User: The target is a plasmid stabilization protein from unclassified Bacteroidota, possibly just one domain, and the binder is a nanobody.

Target: MNIKLSPFAEQDLDESKEYYDQQKIGLGDEFISEIVEKFELIKQNPKQFPIQYKKMQKATLDRFSFGIFYIVKNLTIYVLGIFHSSRNPKTMKDRYKTQG

Starting nanobody: QVQLVESGGGLVQPGGSLRLSCAASGFTVSSYHISWVRQAPGEGFEWVSSIDKDGNTYDGDSAKGRFTTSRDDAKNTLYLQMSNLQPEDTGVYYCATLVRDSSGYLEFSWGQGTQVTVSS

Modelled complex:
């Protein structure tokens, strides 16, 4: 089962990596390594993480206060967003409506 | 089809050296930021080293001074040269990247990994 990032989720990832790289060189890569770990867990069992809104599930990072928001469609996992935990819930719902 | 195949792992004594390879197909390695990550038994993933599109390399704290990432664009392959290996370097090593598919989505890709074991 493949994981694909929507263009909006790609932007989320790029912005977050840049933010952490500005704090400390290499911190953005550490952030990405935890994202990779969660992607592997999602691939192993896509249903293991809680439903957050309709069909959209949320896998929460351990070290960084971010969530990976995804849906499963036609044997593919689509990442719709990667948001800091402080982000307005409306943003997450809008992503689902636009991409879900 | 995007594919990454890691190889070159094995059993080595402390202080030894290994060179890992990451052979790519379905995309051009010089067009993407590509990272080496590793996973020790019972642990999460740790970033080891990365190479960007311009050929600049970035090393995690555990790799600084011991590991060198390089790229051979003619062979479409990345390398991780590891020296002075220690037992804590034991784990499965992966190369990973995000590659844009024909539909415009970024697809997360990594290989099966290659096992590195450092023990006396």
């Amino acid at each position: 089962m493949n994981i694909k990032l929507s263009p909006f989720a790609e932007q989320d990832l790029d912005e977050s990596k840049e933010y952490y790289d500005q704090q400390k060189i290499g911190l953005g890569d550490e952030f990405i390594s935890e994202i990779v770990e969660k992607f592997e867990l999602i691939k192993q069992n896509p249903k293991q993480f809680p439903i957050q809104y309709k069909k959209m599930q949320k896998a929460t990072l351990d070290r960084f206060s971010f969530g990976i928001f995804y849906i499963v469609k036609n044997l593919t996992i689509y990442v719709l967003g990667i948001f800091h935990s402080s982000r307005n819930p409306k943003t997450m719902k809008d992503r689902y409506k636009t991409q879900g | 089809q995007v594919q990454l195949v890691e190889s070159g792992g094995g059993l080595v004594q402390p202080g030894g050296s290994l060179r890992l390879s990451c052979a790519a197909s379905g995309f051009t390695v010089s067009s993407y930021h590509i990272s080496w990550v590793r996973q020790a038994p019972g642990e999460g993933f740790e970033w080891v080293s990365s190479i960007d599109k311009d050929g600049n390399t970035y090393d995690g704290d555990s790799a600084k001074g011991r590991f060198t990432t390089s790229r051979d664009d003619a062979k479409n392959t990345l390398y991780l040269q590891m020296s002075n290996l220690q037992p804590e370097d034991t784990g499965v090593y992966y190369c990973a990247t995000l590659v844009r598919d024909s539909s415009g989505y970024l697809e997360f890709s990594w290989g099966q990994g290659t096992q590195v074991t450092v023990s006396s």

How does the starting design sit?

Reply: Structures and outcomes here all come from computer prediction, with nothing measured in an assay. Numbering runs sequentially along each chain, without an antibody scheme.

The nanobody's CDR3 lies along the target's N-terminal strand, where its L106 and F108 form backbone hydrogen bonds with target L5 and I3. Binder R100 and D101 make salt bridges to target E10 and K4. Framework residues F45, W47 and W110 rest against a target helix, and binder H33 and S50 hydrogen-bond to that helix's D29. This is our template, the best design so far, on which swaps are made.

User: What does L106S/F108L do in CDR3?

Reply: It is predicted to leave binding about the same, so the template stays. S106 keeps the backbone bond to target L5 and hydrogen-bonds to E10, where leucine only packed. L108 still meets target V36 and F39 but loses the backbone bond to I3, while binder L98 gains contact with L5 and E10. Gains and losses may cancel.

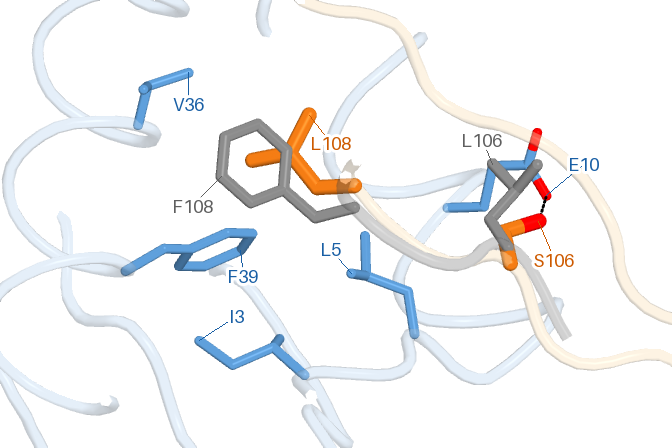
L106S/F108L with target I3, L5, E10, V36 and F39; in close-ups, old side chains are gray, new ones orange and target residues blue. Each close-up shows one of several predicted models, with close polar atoms joined by dashes; the text follows the consensus of the predictions, so the two can differ.

User: What about S50G/F108W, in CDR2 and CDR3?

Reply: This design is predicted to bind more weakly, and it has no reliable pose. Glycine removes the hydroxyl that bonded to target D29, and tryptophan may be too bulky beside V36 and F39. Either could be responsible.

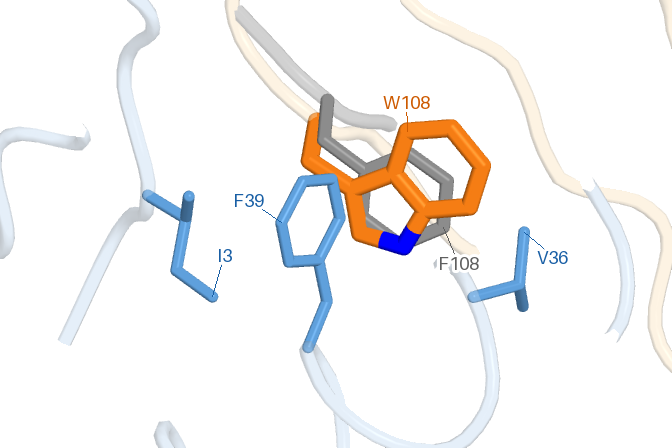
F108W with target I3, V36 and F39.

User: And Y58P/L106M?

Reply: The pair is predicted to improve binding and becomes the template. In CDR2, Y58 had no stable contact, whereas proline grazes target D29. M106 keeps leucine's contacts with target L5 and E10. Binder L98 now meets target L5, and F108 lies against I3, suggesting a snugger CDR3, though neither swap can take the credit alone.

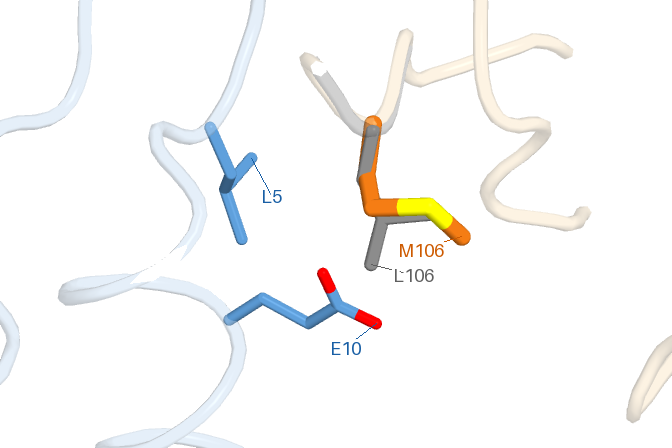
L106M with target L5 and E10.

User: How does H33Q/M106R fare?

Reply: It is predicted to diminish binding sharply, and the model cannot place the nanobody with confidence. The swaps replace the CDR1 histidine that bonded to target D29 and put a long, charged side chain beside L5. Arginine might seem suited to the target's acidic E10, but any such benefit fails to show in this pair.

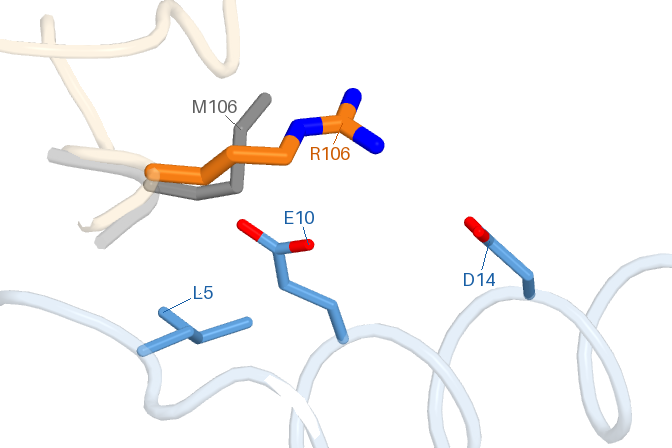
M106R with target L5, E10 and D14.

User: What happens with Y105F/F108M?

Reply: Binding is predicted to be weaker. F105 keeps tyrosine's contacts with target K4, L5, S6 and Y78 and adds P7. M108 holds on to target V36 and F39 but loses K43 and I3, backbone bond included. That makes position 108 the likelier culprit, although the swaps come together.

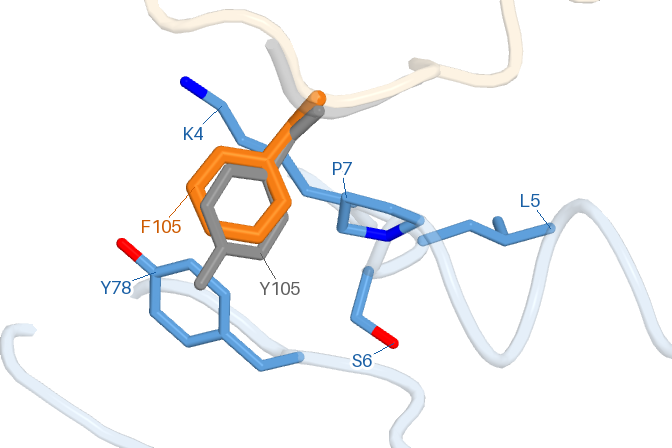
Y105F with target K4, L5, S6, P7 and Y78.

User: And P58W/Y105M?

Reply: These swaps are predicted to impair binding. W58 leans on target I25 instead of brushing D29, and M105 retains K4, S6 and Y78 but lets go of L5. The new hydrophobic contact apparently does not make up for what the pair gives away.

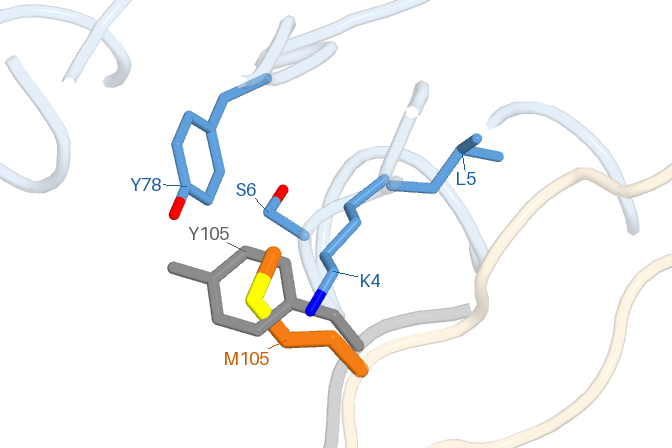
Y105M with target K4, L5, S6 and Y78.

User: What does F108H do by itself?

Reply: It is predicted to diminish binding. Histidine preserves the backbone bond to target I3 and the contacts with I3, V36 and F39, losing K43. Its smaller, more polar ring is probably a poorer match for this largely hydrophobic patch between strand and helix.

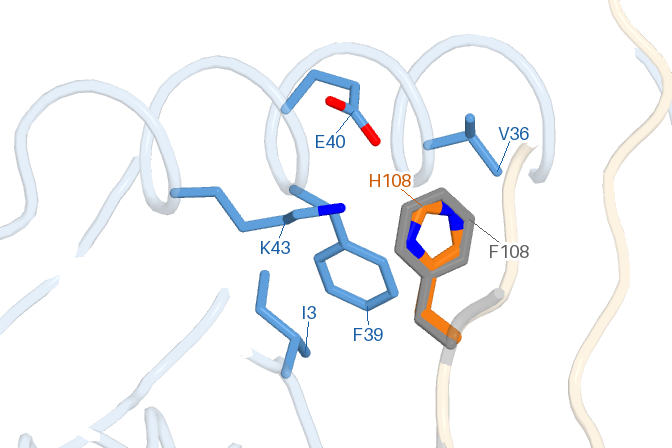
F108H with target I3, V36, F39, E40 and K43.

User: How about P58Y/M106V?

Reply: The design is predicted to bind more weakly. The restored tyrosine only skims target I25. V106 keeps the contacts with target L5 and E10, but neighboring binder E107 loses its hydrogen bond to target N2. Valine's branching close to the backbone may disturb CDR3, or the missing proline may matter.

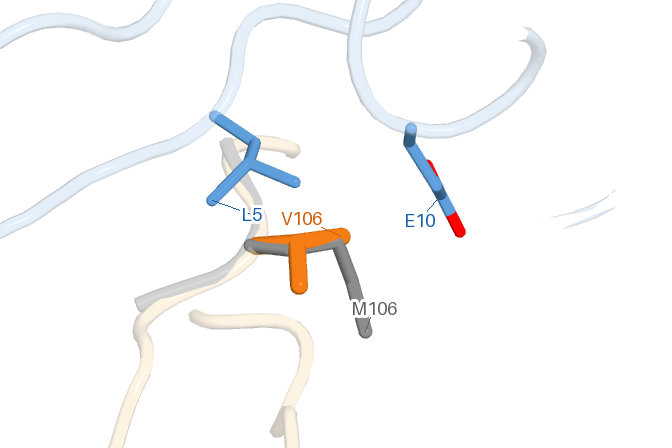
M106V with target L5 and E10.

User: What about L98Y/S103D, both in CDR3?

Reply: Predicted binding is impaired. Y98 trades leucine's contact with target L5 for glancing ones with L13 and D14. D103 just reaches target K4, where serine had no lasting partner. Binder W110 gains F39 and K43, but Y105 loses L5 and F108 its packing against I3, so the larger ring may loosen CDR3 from the strand.

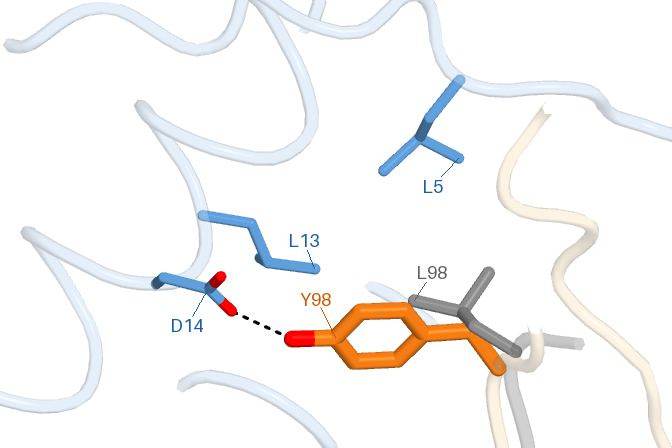
L98Y with target L5, L13 and D14.

User: And D101Y?

Reply: This swap is predicted to diminish binding greatly. Aspartate formed a salt bridge with target K4, while tyrosine finds no steady partner. Binder F108 also loses its packing against target I3, and binder D61 a salt bridge the template makes with K24. The charge pair at K4 probably helps anchor the loop.

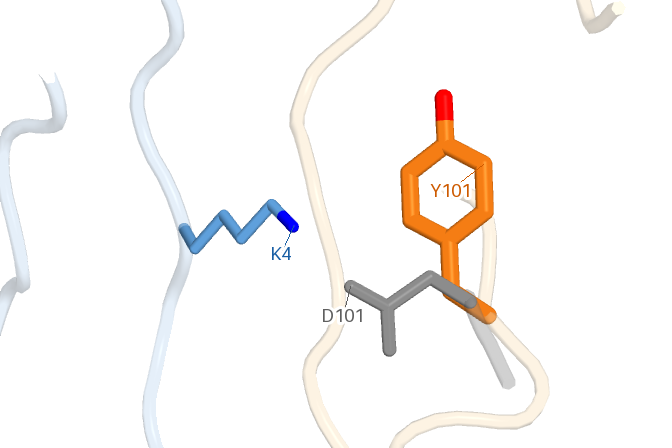
D101Y with target K4.

User: What does S35G do in CDR1?

Reply: It is predicted to bind far more weakly, with no trustworthy pose. Serine only brushed target D29, so the contacts do not explain a loss this large. Glycine might leave a cavity or loosen the nanobody's own structure.

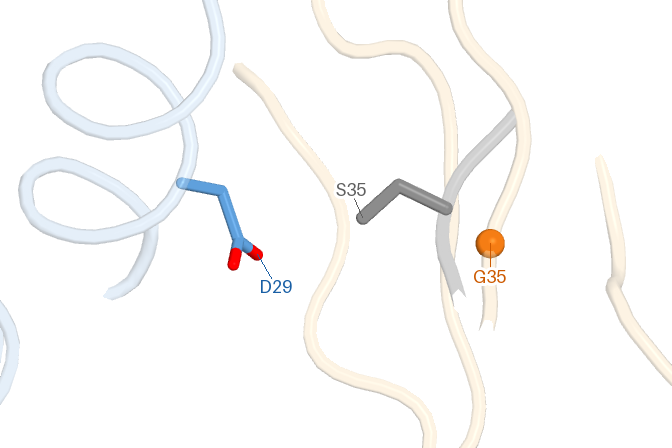
S35G with target D29.

User: How does Y105K fare?

Reply: Lysine is predicted to impair binding. It makes no stable contact where tyrosine lay across target K4, L5, S6 and Y78, perhaps because K4 repels it. The pose shifts: binder H33, S35 and F45 gain contacts on the helix, but L98 leaves target L5, and the salt bridges from R100 to target E10 and D61 to target K24 break.

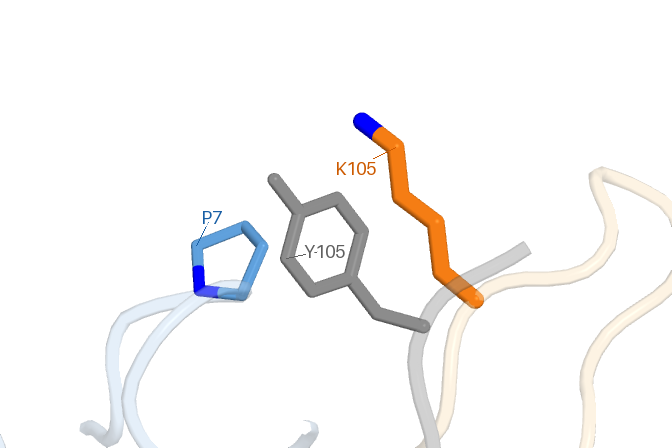
Y105K with target P7, the old binder overlaid on the new pose.

User: And Y105L?

Reply: Leucine is predicted to boost binding greatly, and this design becomes the template. L105 keeps target K4 and reaches P7, giving up L5, S6 and Y78. Binder F45, W47 and P58 gain packing against target E40, S33 and D29 respectively, although W47 leaves G26 and D61 loses K24. A compact hydrophobic side chain here may let the whole nanobody settle better against the helix.

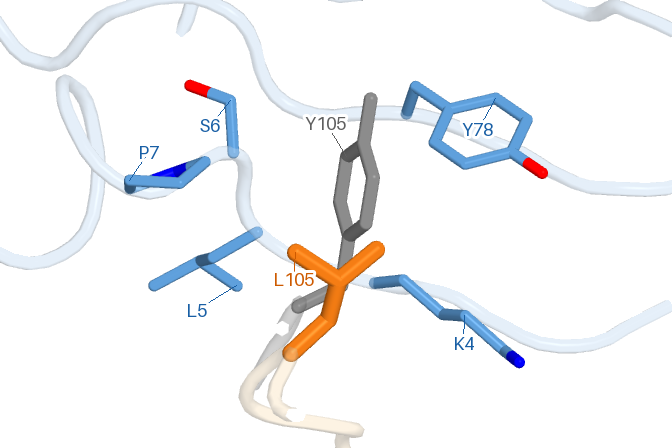
Y105L with target K4, L5, S6, P7 and Y78.

User: What about L105M?

Reply: It is predicted to bind much more weakly. Methionine loses target P7 and returns to S6 and Y78, much like tyrosine. Binder S50 regains its bond to target D29, but F45 loses E40 and L98 loses F39. Hydrophobicity alone seems insufficient, and leucine's shorter, branched shape probably matters.

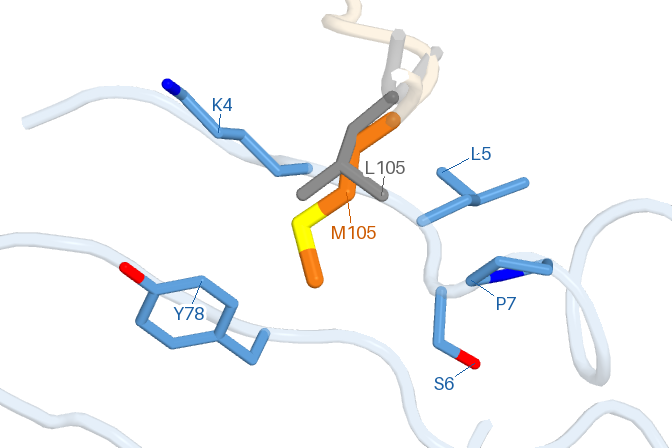
L105M with target K4, L5, S6, P7 and Y78.

User: What happens with K53A/M106L?

Reply: Together they are predicted to improve binding, giving a new template. Neither lysine nor alanine at CDR2 position 53 steadily touches the target. L106 keeps the backbone bond to target L5 and the E10 contact, and now rests against L5 too. That could explain the gain, but an indirect effect of A53 cannot be excluded.

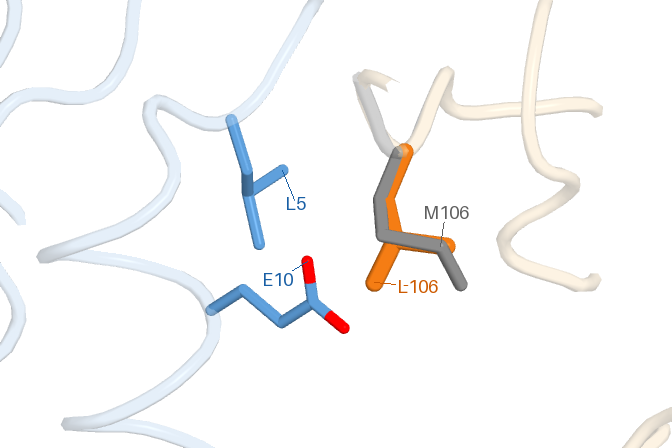
M106L with target L5 and E10.

User: And F108M on this template?

Reply: Predicted binding is greatly diminished. Phenylalanine spanned target I3, V36, F39, E40 and K43, whereas methionine keeps only V36 and F39 and loses the backbone bond to I3. Binder H33, V37 and F45 shed helix contacts, and D61 nears the like-charged target E30, despite small gains at W47 and S50. The ring seems to brace the nanobody across both strand and helix.

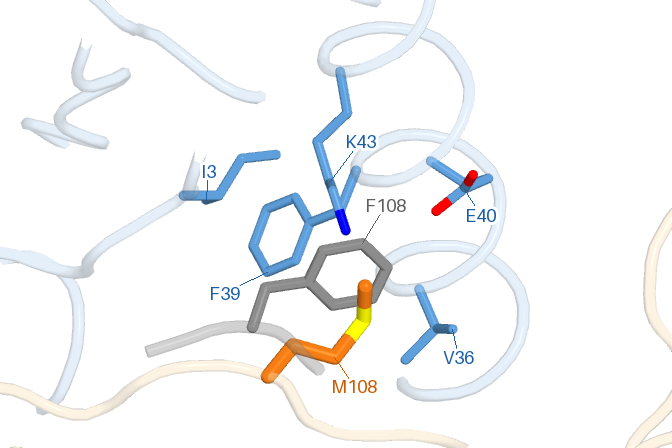
F108M with target I3, V36, F39, E40 and K43.

User: How about H33R/P58E?

Reply: The design is predicted to bind far more weakly. R33 forms a salt bridge with target D29, but loses histidine's contact with I32 and approaches the positive K17. E58 merely brushes target I25 and D29, bringing an acid near an acid. Binder V37, A96 and W110 also lose helix contacts. Either charge could outweigh the new salt bridge.

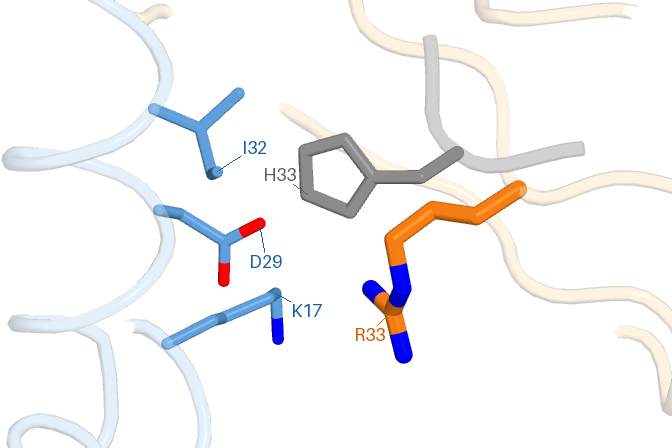
H33R with target K17, D29 and I32.

User: Which design is best overall?

Reply: The template carrying K53A/Y58P/Y105L, with position 106 back at its original leucine. It is predicted to bind far more tightly than the start, with a confidently modelled interface.

Final nanobody: QVQLVESGGGLVQPGGSLRLSCAASGFTVSSYHISWVRQAPGEGFEWVSSIDADGNTPDGDSAKGRFTTSRDDAKNTLYLQMSNLQPEDTGVYYCATLVRDSSGLLEFSWGQGTQVTVSS

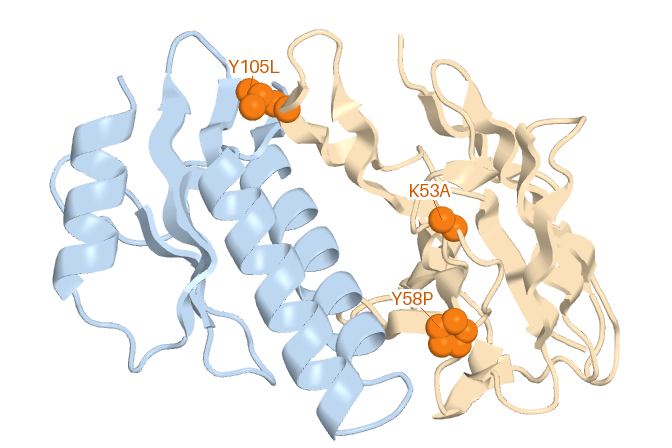
The whole final complex, with the target pale blue, the binder pale orange and side chains that differ from the start as orange spheres.

User: What does this target want from a binder?

Reply: The predictions favor a CDR3 paired with the target's N-terminal strand through backbone bonds from binder 106 and 108. They favor phenylalanine at 108 for the patch around target I3, V36 and F39, and leucine at 105 against P7. Leucines at 98 and 106 cover target L5, although 106 accepts methionine or serine in some combinations. Binder D101 supplies an acid for target K4, and R100 a base for E10.

On the helix, the favored design keeps H33 bonded to target D29, S35 nearby, compact P58, and the hydrophobic framework residues V37, F45, W47 and W110.

The predictions argue against tyrosine at 101, glycine at 35, lysine or methionine at 105, and histidine or methionine at 108. Bulk at 58 or 98 and new charges at 33, 58 or 106 also look unfavorable, though that evidence comes only from paired swaps.